# Designing an antibody against a PemK/MazF family toxin

The target was a PemK/MazF family toxin from a type II toxin-antitoxin system of Persephonella. Its site combined a loop running from Leu48 to Pro54, a strand from Arg56 to Arg58, the nearby Pro60 and Arg62, and a helical face bearing Glu95, Glu96, Leu99, Glu102 and Phe106.

Target sequence: MNKGDIYLANLNPTKGSELSKVRPVIIFQSEHLKDLPTVIIIPLSTDLRDNWFPLRVRIPKRGKLEKDSDAVVEQIRAIDKSRIIGNPIASLSKEELSLLDEAVLFVLGVK

The binder was an antibody Fv, its heavy-chain and light-chain variable domains each numbered sequentially.

Starting design: VH: EVQLLESGGGLVQPGGSLRLSCAASGFSFIIDQDNWVRQAPGKGLEWVSSIHQLIEKSYYADSLKGRFTISRDNSKNTLYLQMNSLRAEDTAVYYCARLGFDKPAIWGQGTLVTVSS VL: QSVLTQPPSASGTPGQRVTISCTGTSSDVDGYGRVSWYQQLPGTAPKLLIYGDNKRPSGVPNRFSGSKSGTSASLAISGLRSEDFADYYCGTLYQLKQSLVFGGGTRLEIK

Every statement about binding came from a computer's assessment of a predicted structure, with nothing measured. Each mutant was built on the current lead, initially the starting design, and compared with it.

## CDR-H2 and CDR-L1

The first mutant, heavy-chain p.His52Asn/p.Ile55Met, had a positive predicted effect. Asn52 kept the histidine's hydrogen bond to the backbone of target Phe53 but gave up packing against that residue. Ile55 had rested on target Phe53 and Phe106, and Met55 additionally reached Pro54 and Glu102. Elsewhere, heavy-chain Asp102 stopped packing against target Trp52.

A long, flexible methionine plausibly suited this largely nonpolar patch better than a short, branched isoleucine, although neither mutation was tested alone. Both were carried forward in the new lead.

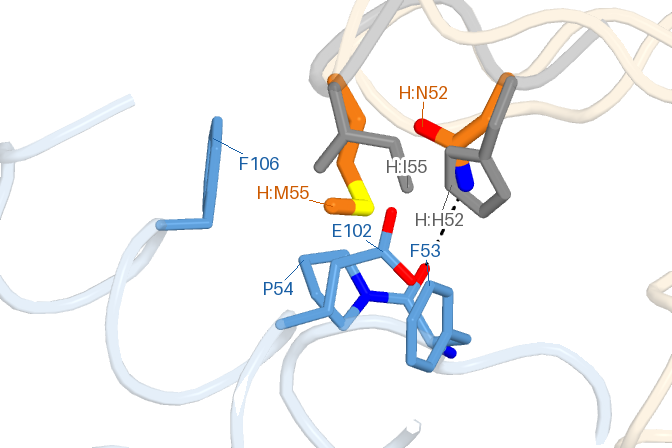
Heavy-chain p.His52Asn/p.Ile55Met beside target Phe53, Pro54, Glu102 and Phe106, with old side chains gray, new ones orange and target residues blue. The close-ups each come from a single predicted structure, whose polar contacts are dashed; the text goes by what most predictions agree on, which may be fewer bonds.

For light-chain p.Gly33Asp, in CDR-L1, the predicted effect was negative. Neither residue made steady contact with the target, so the contacts offered no explanation. Glycine permits backbone angles that other residues find costly, and the loop may have needed that freedom. Gly33 stayed.

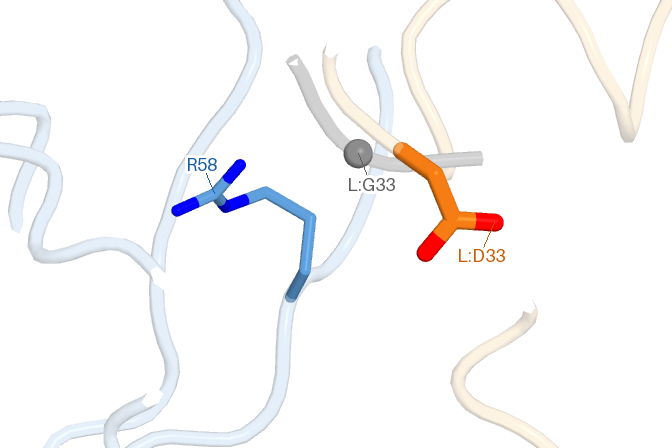
Light-chain p.Gly33Asp near target Arg58.

## CDR-H3 and the Trp52 to Phe106 surface

Heavy-chain p.Phe101Pro gave a positive predicted effect. In the current lead, Phe101 packed against target Trp52, and proline did the same, so no new contact accounted for the gain. Proline can lay its ring against an aromatic face while restricting the backbone, which may have steadied CDR-H3. This mutant became the current lead.

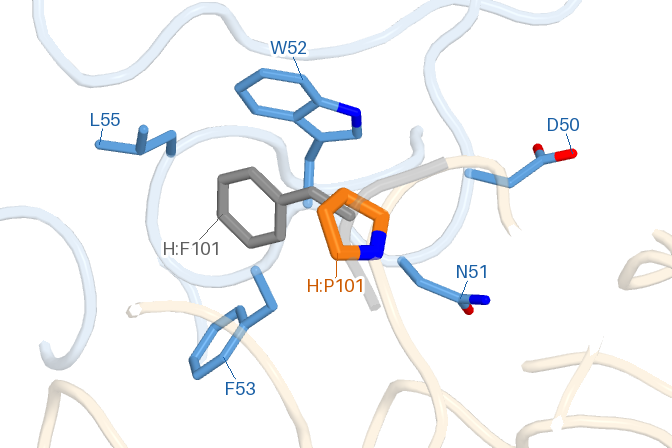
Heavy-chain p.Phe101Pro beside the target stretch from Asp50 to Phe53 and Leu55.

With heavy-chain p.Leu54Ile/p.Leu99Gln, the predicted effect was neutral. Leu54 had covered target Pro54 and Phe106, whereas isoleucine touched only Phe106. In CDR-H3, Gln99 packed against target Asn51, which leucine had merely grazed, but heavy-chain Gly100 lost its backbone hydrogen bond to that asparagine. These changes either offset one another or mattered little, and neither mutation was kept.

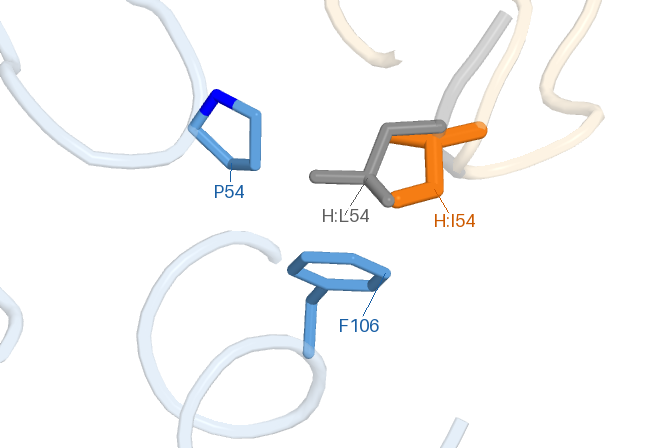
Heavy-chain p.Leu54Ile beside target Pro54 and Phe106.

The predicted effect of heavy-chain p.Leu54Phe/p.Pro101Arg was negative. Phe54 still met target Pro54 and Phe106, and Arg101 still met target Trp52, leaving the loss unexplained by contacts. The larger aromatic ring may have fitted less well, or arginine may have released the restraint that proline imposed. The lead was unchanged.

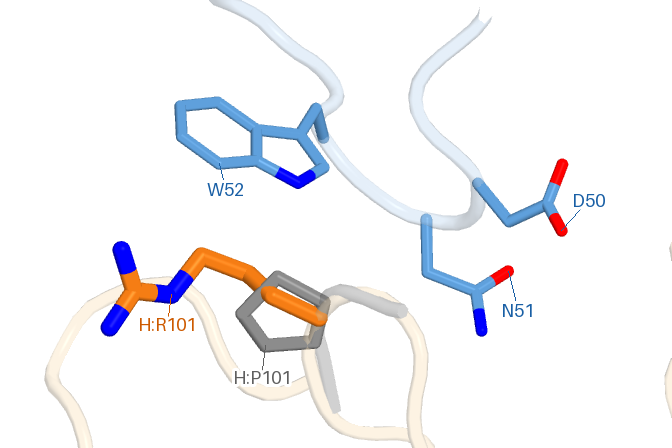
Heavy-chain p.Pro101Arg beside target Asp50, Asn51 and Trp52.

## The rim and the surroundings of target Asn51

Combining heavy-chain p.Glu56Asp with light-chain p.Tyr32Phe made no appreciable difference to the prediction. Neither position, in CDR-H2 and CDR-L1 respectively, touched the target steadily before or after. Shortening an acid and removing a hydroxyl presumably mattered little away from the contact surface. The pair was set aside.

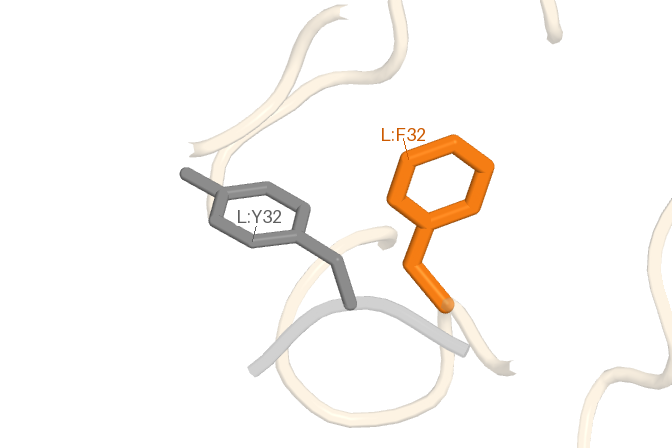
Light-chain p.Tyr32Phe, with no target residue close enough to be drawn.

Heavy-chain p.Leu99Ser/p.Lys103Arg came out negative in predicted effect and was dropped. Serine brushed target Asn51 much as leucine had, while Arg103 lost the faint contact that lysine had made there. Such marginal changes explained little. The small serine might have supported CDR-H3 less well, but its role could not be separated from the arginine's.

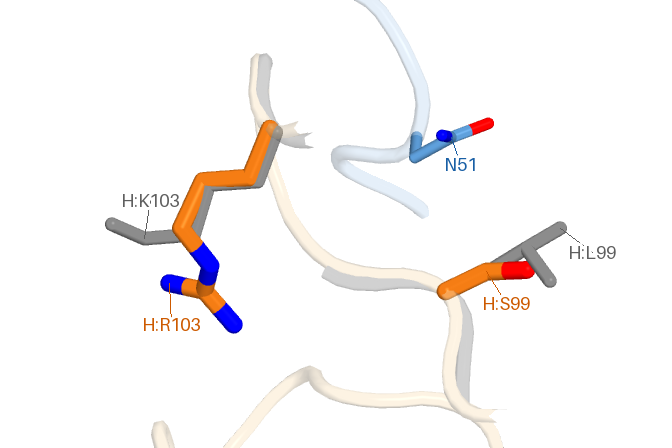
Heavy-chain p.Leu99Ser/p.Lys103Arg near target Asn51.

The predicted effect was neutral for heavy-chain p.Ile31Leu with light-chain p.Asp30Gly. In CDR-H1, Leu31 preserved isoleucine's packing against target Trp52 and added target Leu55. Gly30 gave up the aspartate's glancing contact with target Pro60. One aliphatic side chain apparently could stand in for another beside the tryptophan, but without an advantage the mutant was not adopted.

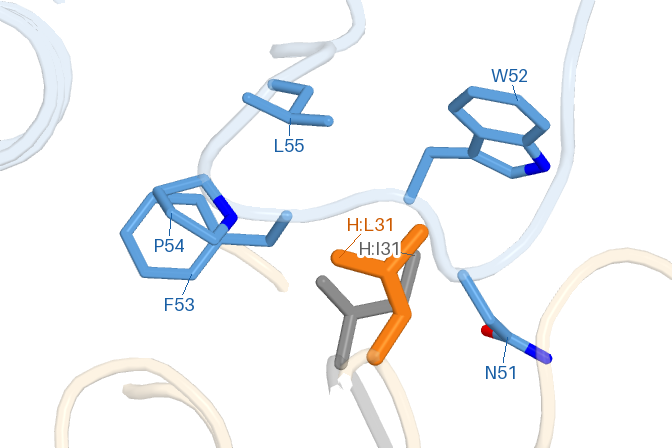
Heavy-chain p.Ile31Leu beside the target stretch from Asn51 to Leu55.

Heavy-chain p.Ile31Thr/p.Gly100Asp had a negative predicted effect. The smaller, more polar Thr31 no longer packed against target Trp52 and only skimmed Asn51, Phe53 and Pro54. Asp100 barely reached target Asn51, to which glycine's backbone had hydrogen-bonded. Heavy-chain Asp102 gained a salt bridge to target Arg49, which did not compensate.

The lost hydrogen bond seemed an incomplete explanation, since it had also vanished in a neutral mutant. Poorer cover for the tryptophan or strain from replacing glycine could have contributed. Both mutations were discarded.

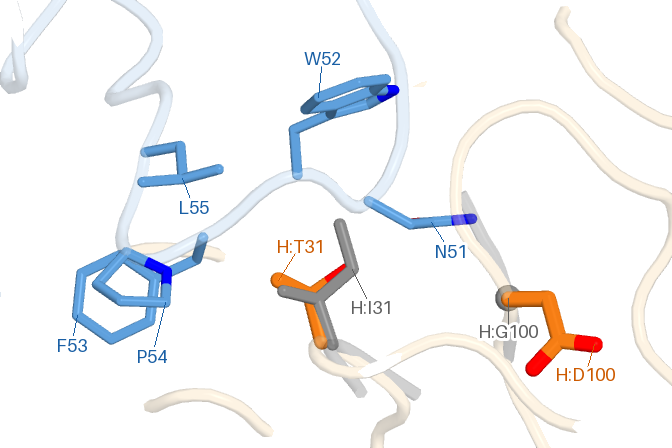
Heavy-chain p.Ile31Thr/p.Gly100Asp beside the target stretch from Asn51 to Leu55.

## CDR-L3 and the heavy-chain loops

For heavy-chain p.Leu54Phe with light-chain p.Gln95Asn, the predicted effect was negative, and the lead stood. Phe54 retained leucine's contacts with target Pro54 and Phe106. In CDR-L3, Gln95 had packed against target Val57, Arg58 and Leu99 and hydrogen-bonded to the Arg58 backbone. Asn95 kept only the packing against Arg58, and light-chain Arg34 no longer lay close to that like charge.

Asparagine, one methylene shorter, probably could not place its amide against the target strand. However, Phe54 had also appeared in an earlier negative mutant and might have shared responsibility.

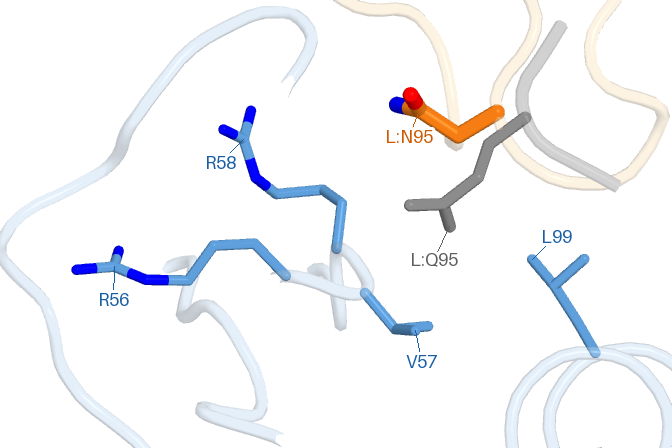
Light-chain p.Gln95Asn beside target Arg56, Val57, Arg58 and Leu99.

On its own, heavy-chain p.Leu99Gln was neutral in predicted effect and was not retained. Glutamine again packed against target Asn51, while heavy-chain Gly100 again lost its hydrogen bond. This suggested that the accompanying p.Leu54Ile in the earlier neutral pair had also been tolerated.

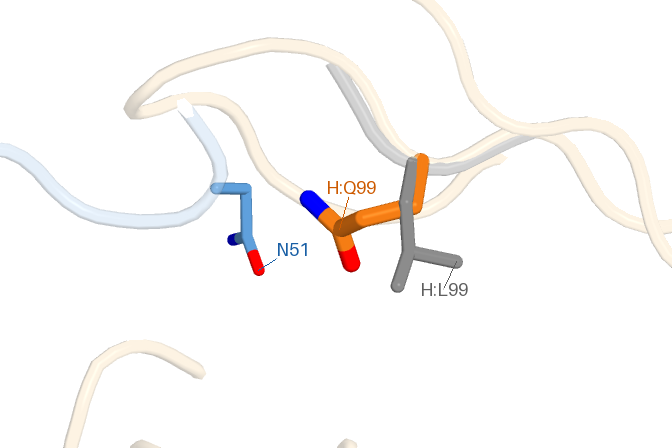
Heavy-chain p.Leu99Gln beside target Asn51.

Heavy-chain p.Gln53Leu left the prediction essentially unchanged. Although this CDR-H2 position lay between contacting residues, neither side chain engaged the target steadily. Added hydrophobicity presumably had nothing to pack against, and Gln53 remained.

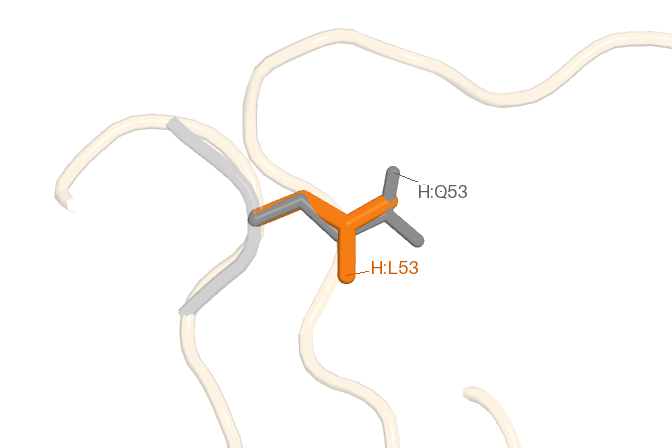
Heavy-chain p.Gln53Leu, with no target residue close enough to be drawn.

A neutral predicted effect followed heavy-chain p.Ile30Asn, in CDR-H1. Neither residue had a lasting target contact. The salt bridge between heavy-chain Asp102 and target Arg49 reappeared without evident benefit, and the mutation was not kept.

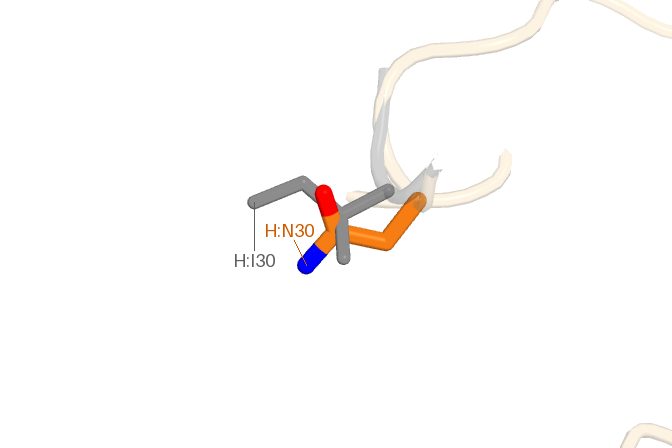
Heavy-chain p.Ile30Asn, with no target residue close enough to be drawn.

## The target's helical face, loop and strand

Heavy-chain p.Lys57Arg with light-chain p.Leu96Asn produced a negative predicted effect. Arg57 preserved lysine's packing and salt bridge with target Glu102. Leu96 had lain against target Glu95 and Glu96, but Asn96 instead packed against Arg58 and Leu99 and hydrogen-bonded to the Arg58 backbone.

Light-chain Gln95 lost its own bond to that backbone and its contact with target Val57, shifting to pack against Asp50 and bond to the Asn51 backbone. Heavy-chain Asp102 no longer sat near the charge of target Asp50. The new amide may have displaced its neighbour into a less favorable arrangement, though Arg57 was not tested separately. The mutant was rejected.

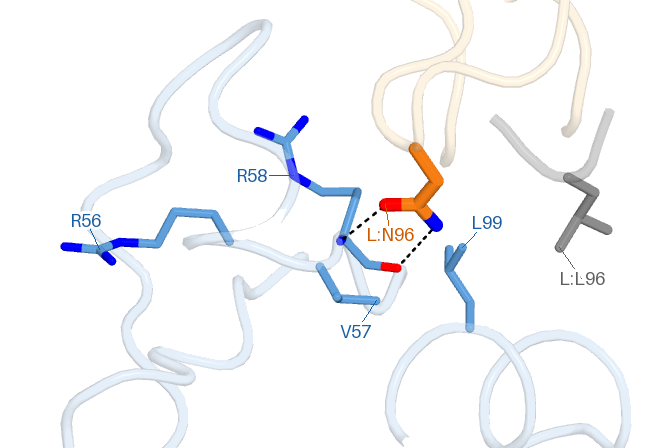
Light-chain p.Leu96Asn beside target Arg56, Val57, Arg58 and Leu99, with the old binder laid onto the new pose.

The predicted effect of heavy-chain p.Met55Thr/p.Asp102Asn was negative. Threonine held on to target Pro54 and Phe106 but lost Phe53 and Glu102. Asn102 kept the packing against target Arg49 and the hydrogen bonds to the Asp50 backbone. It removed the close pairing of negative charges with Asp50, but also lost the hydrogen bond to Trp52.

Any relief from repulsion was apparently outweighed by the shorter reach at position 55, the missing bond, or both. The lead kept Met55 and Asp102.

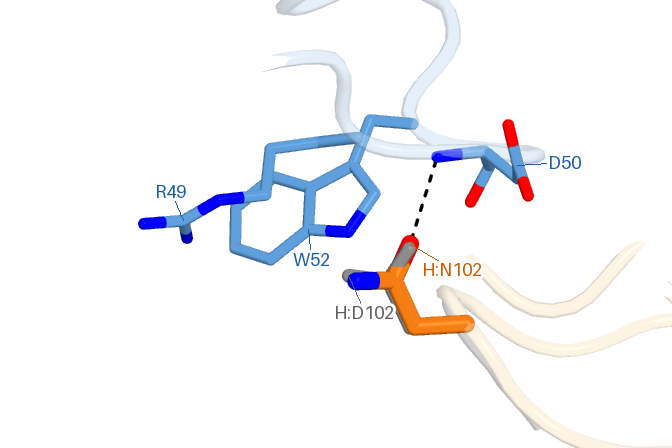
Heavy-chain p.Asp102Asn beside target Arg49, Asp50 and Trp52.

Heavy-chain p.Leu54Asp with light-chain p.Leu93Gln had a strongly negative predicted effect and was discarded. Asp54 lost target Pro54 and scarcely touched Phe106, while light-chain position 93 only grazed target Asn51 with either residue. Heavy-chain Ile31 gained packing against target Pro54, and heavy-chain Asp102 gained the Arg49 salt bridge and packing against Trp52.

The likeliest cause was a carboxylate beside a nonpolar patch, where it would shed water without finding a polar partner. A contribution from Gln93 could not be excluded.

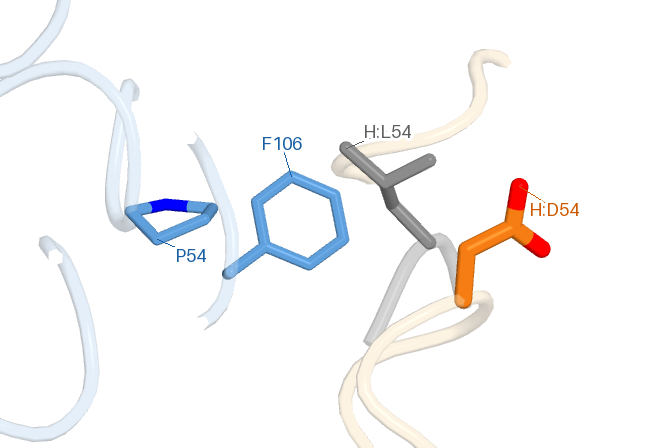
Heavy-chain p.Leu54Asp beside target Pro54 and Phe106.

For light-chain p.Val29Lys/p.Gln95Gly, the predicted effect was strongly negative. In CDR-L1, valine's faint contacts with target Arg62 and Glu96 gave way to lysine's faint contact with Pro60. Gly95 lost glutamine's packing and hydrogen bond along the target strand and only brushed Leu99. Heavy-chain Asp102 again gained its Arg49 salt bridge and Trp52 packing.

Removing the side chain at position 95 probably did much of the damage, consistent with the asparagine mutant, although both came with a second mutation. The lead stayed as it was.

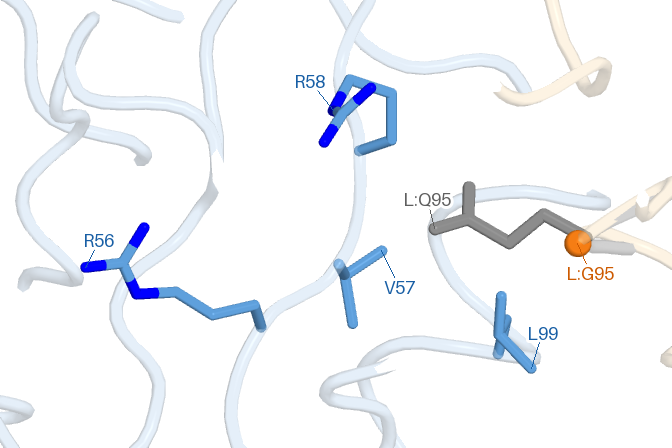
Light-chain p.Gln95Gly beside target Arg56, Val57, Arg58 and Leu99.

## The whole interface

The best design overall carried heavy-chain p.His52Asn/p.Ile55Met/p.Phe101Pro with the original light chain. Its predicted binding was far better than that of the starting design, and its interface was modelled with moderate confidence.

Final design: VH: EVQLLESGGGLVQPGGSLRLSCAASGFSFIIDQDNWVRQAPGKGLEWVSSINQLMEKSYYADSLKGRFTISRDNSKNTLYLQMNSLRAEDTAVYYCARLGPDKPAIWGQGTLVTVSS VL: QSVLTQPPSASGTPGQRVTISCTGTSSDVDGYGRVSWYQQLPGTAPKLLIYGDNKRPSGVPNRFSGSKSGTSASLAISGLRSEDFADYYCGTLYQLKQSLVFGGGTRLEIK

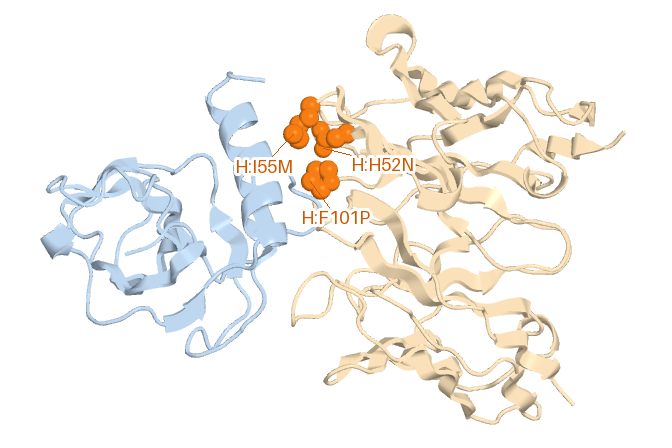
The whole final complex, with the target pale blue, the binder pale orange and side chains that differ from the start as orange spheres.

The predictions favored nonpolar cover for target Phe53, Pro54 and Phe106, supplied by an aliphatic residue at heavy-chain 54 and a long methionine at 55, the latter introduced together with Asn52. Around target Trp52, they favored isoleucine or leucine at heavy-chain 31 and proline at 101, the only improvement traced to a single mutation.

Among polar contacts, the favored design used heavy-chain Asp102 to hydrogen-bond with target Trp52 and the Asp50 backbone, and light-chain Gln95 to reach the Arg58 backbone. Heavy-chain Lys57 and Tyr59 engaged target Glu102, light-chain Arg34 paired with Asp50, and light-chain Leu96 and Gln98 packed against the helix and Phe53 respectively.

The predictions disfavored aspartate at light-chain 33. With the caution owed to paired mutations, they also argued against charge or aromatic bulk at heavy-chain 54, threonine at heavy-chain 31 or 55, shortening light-chain Gln95, and asparagine at light-chain 96. An extra salt bridge to target Arg49 appeared only in neutral or negative mutants, so the predictions gave little reason to pursue it at the expense of this packing and these backbone hydrogen bonds.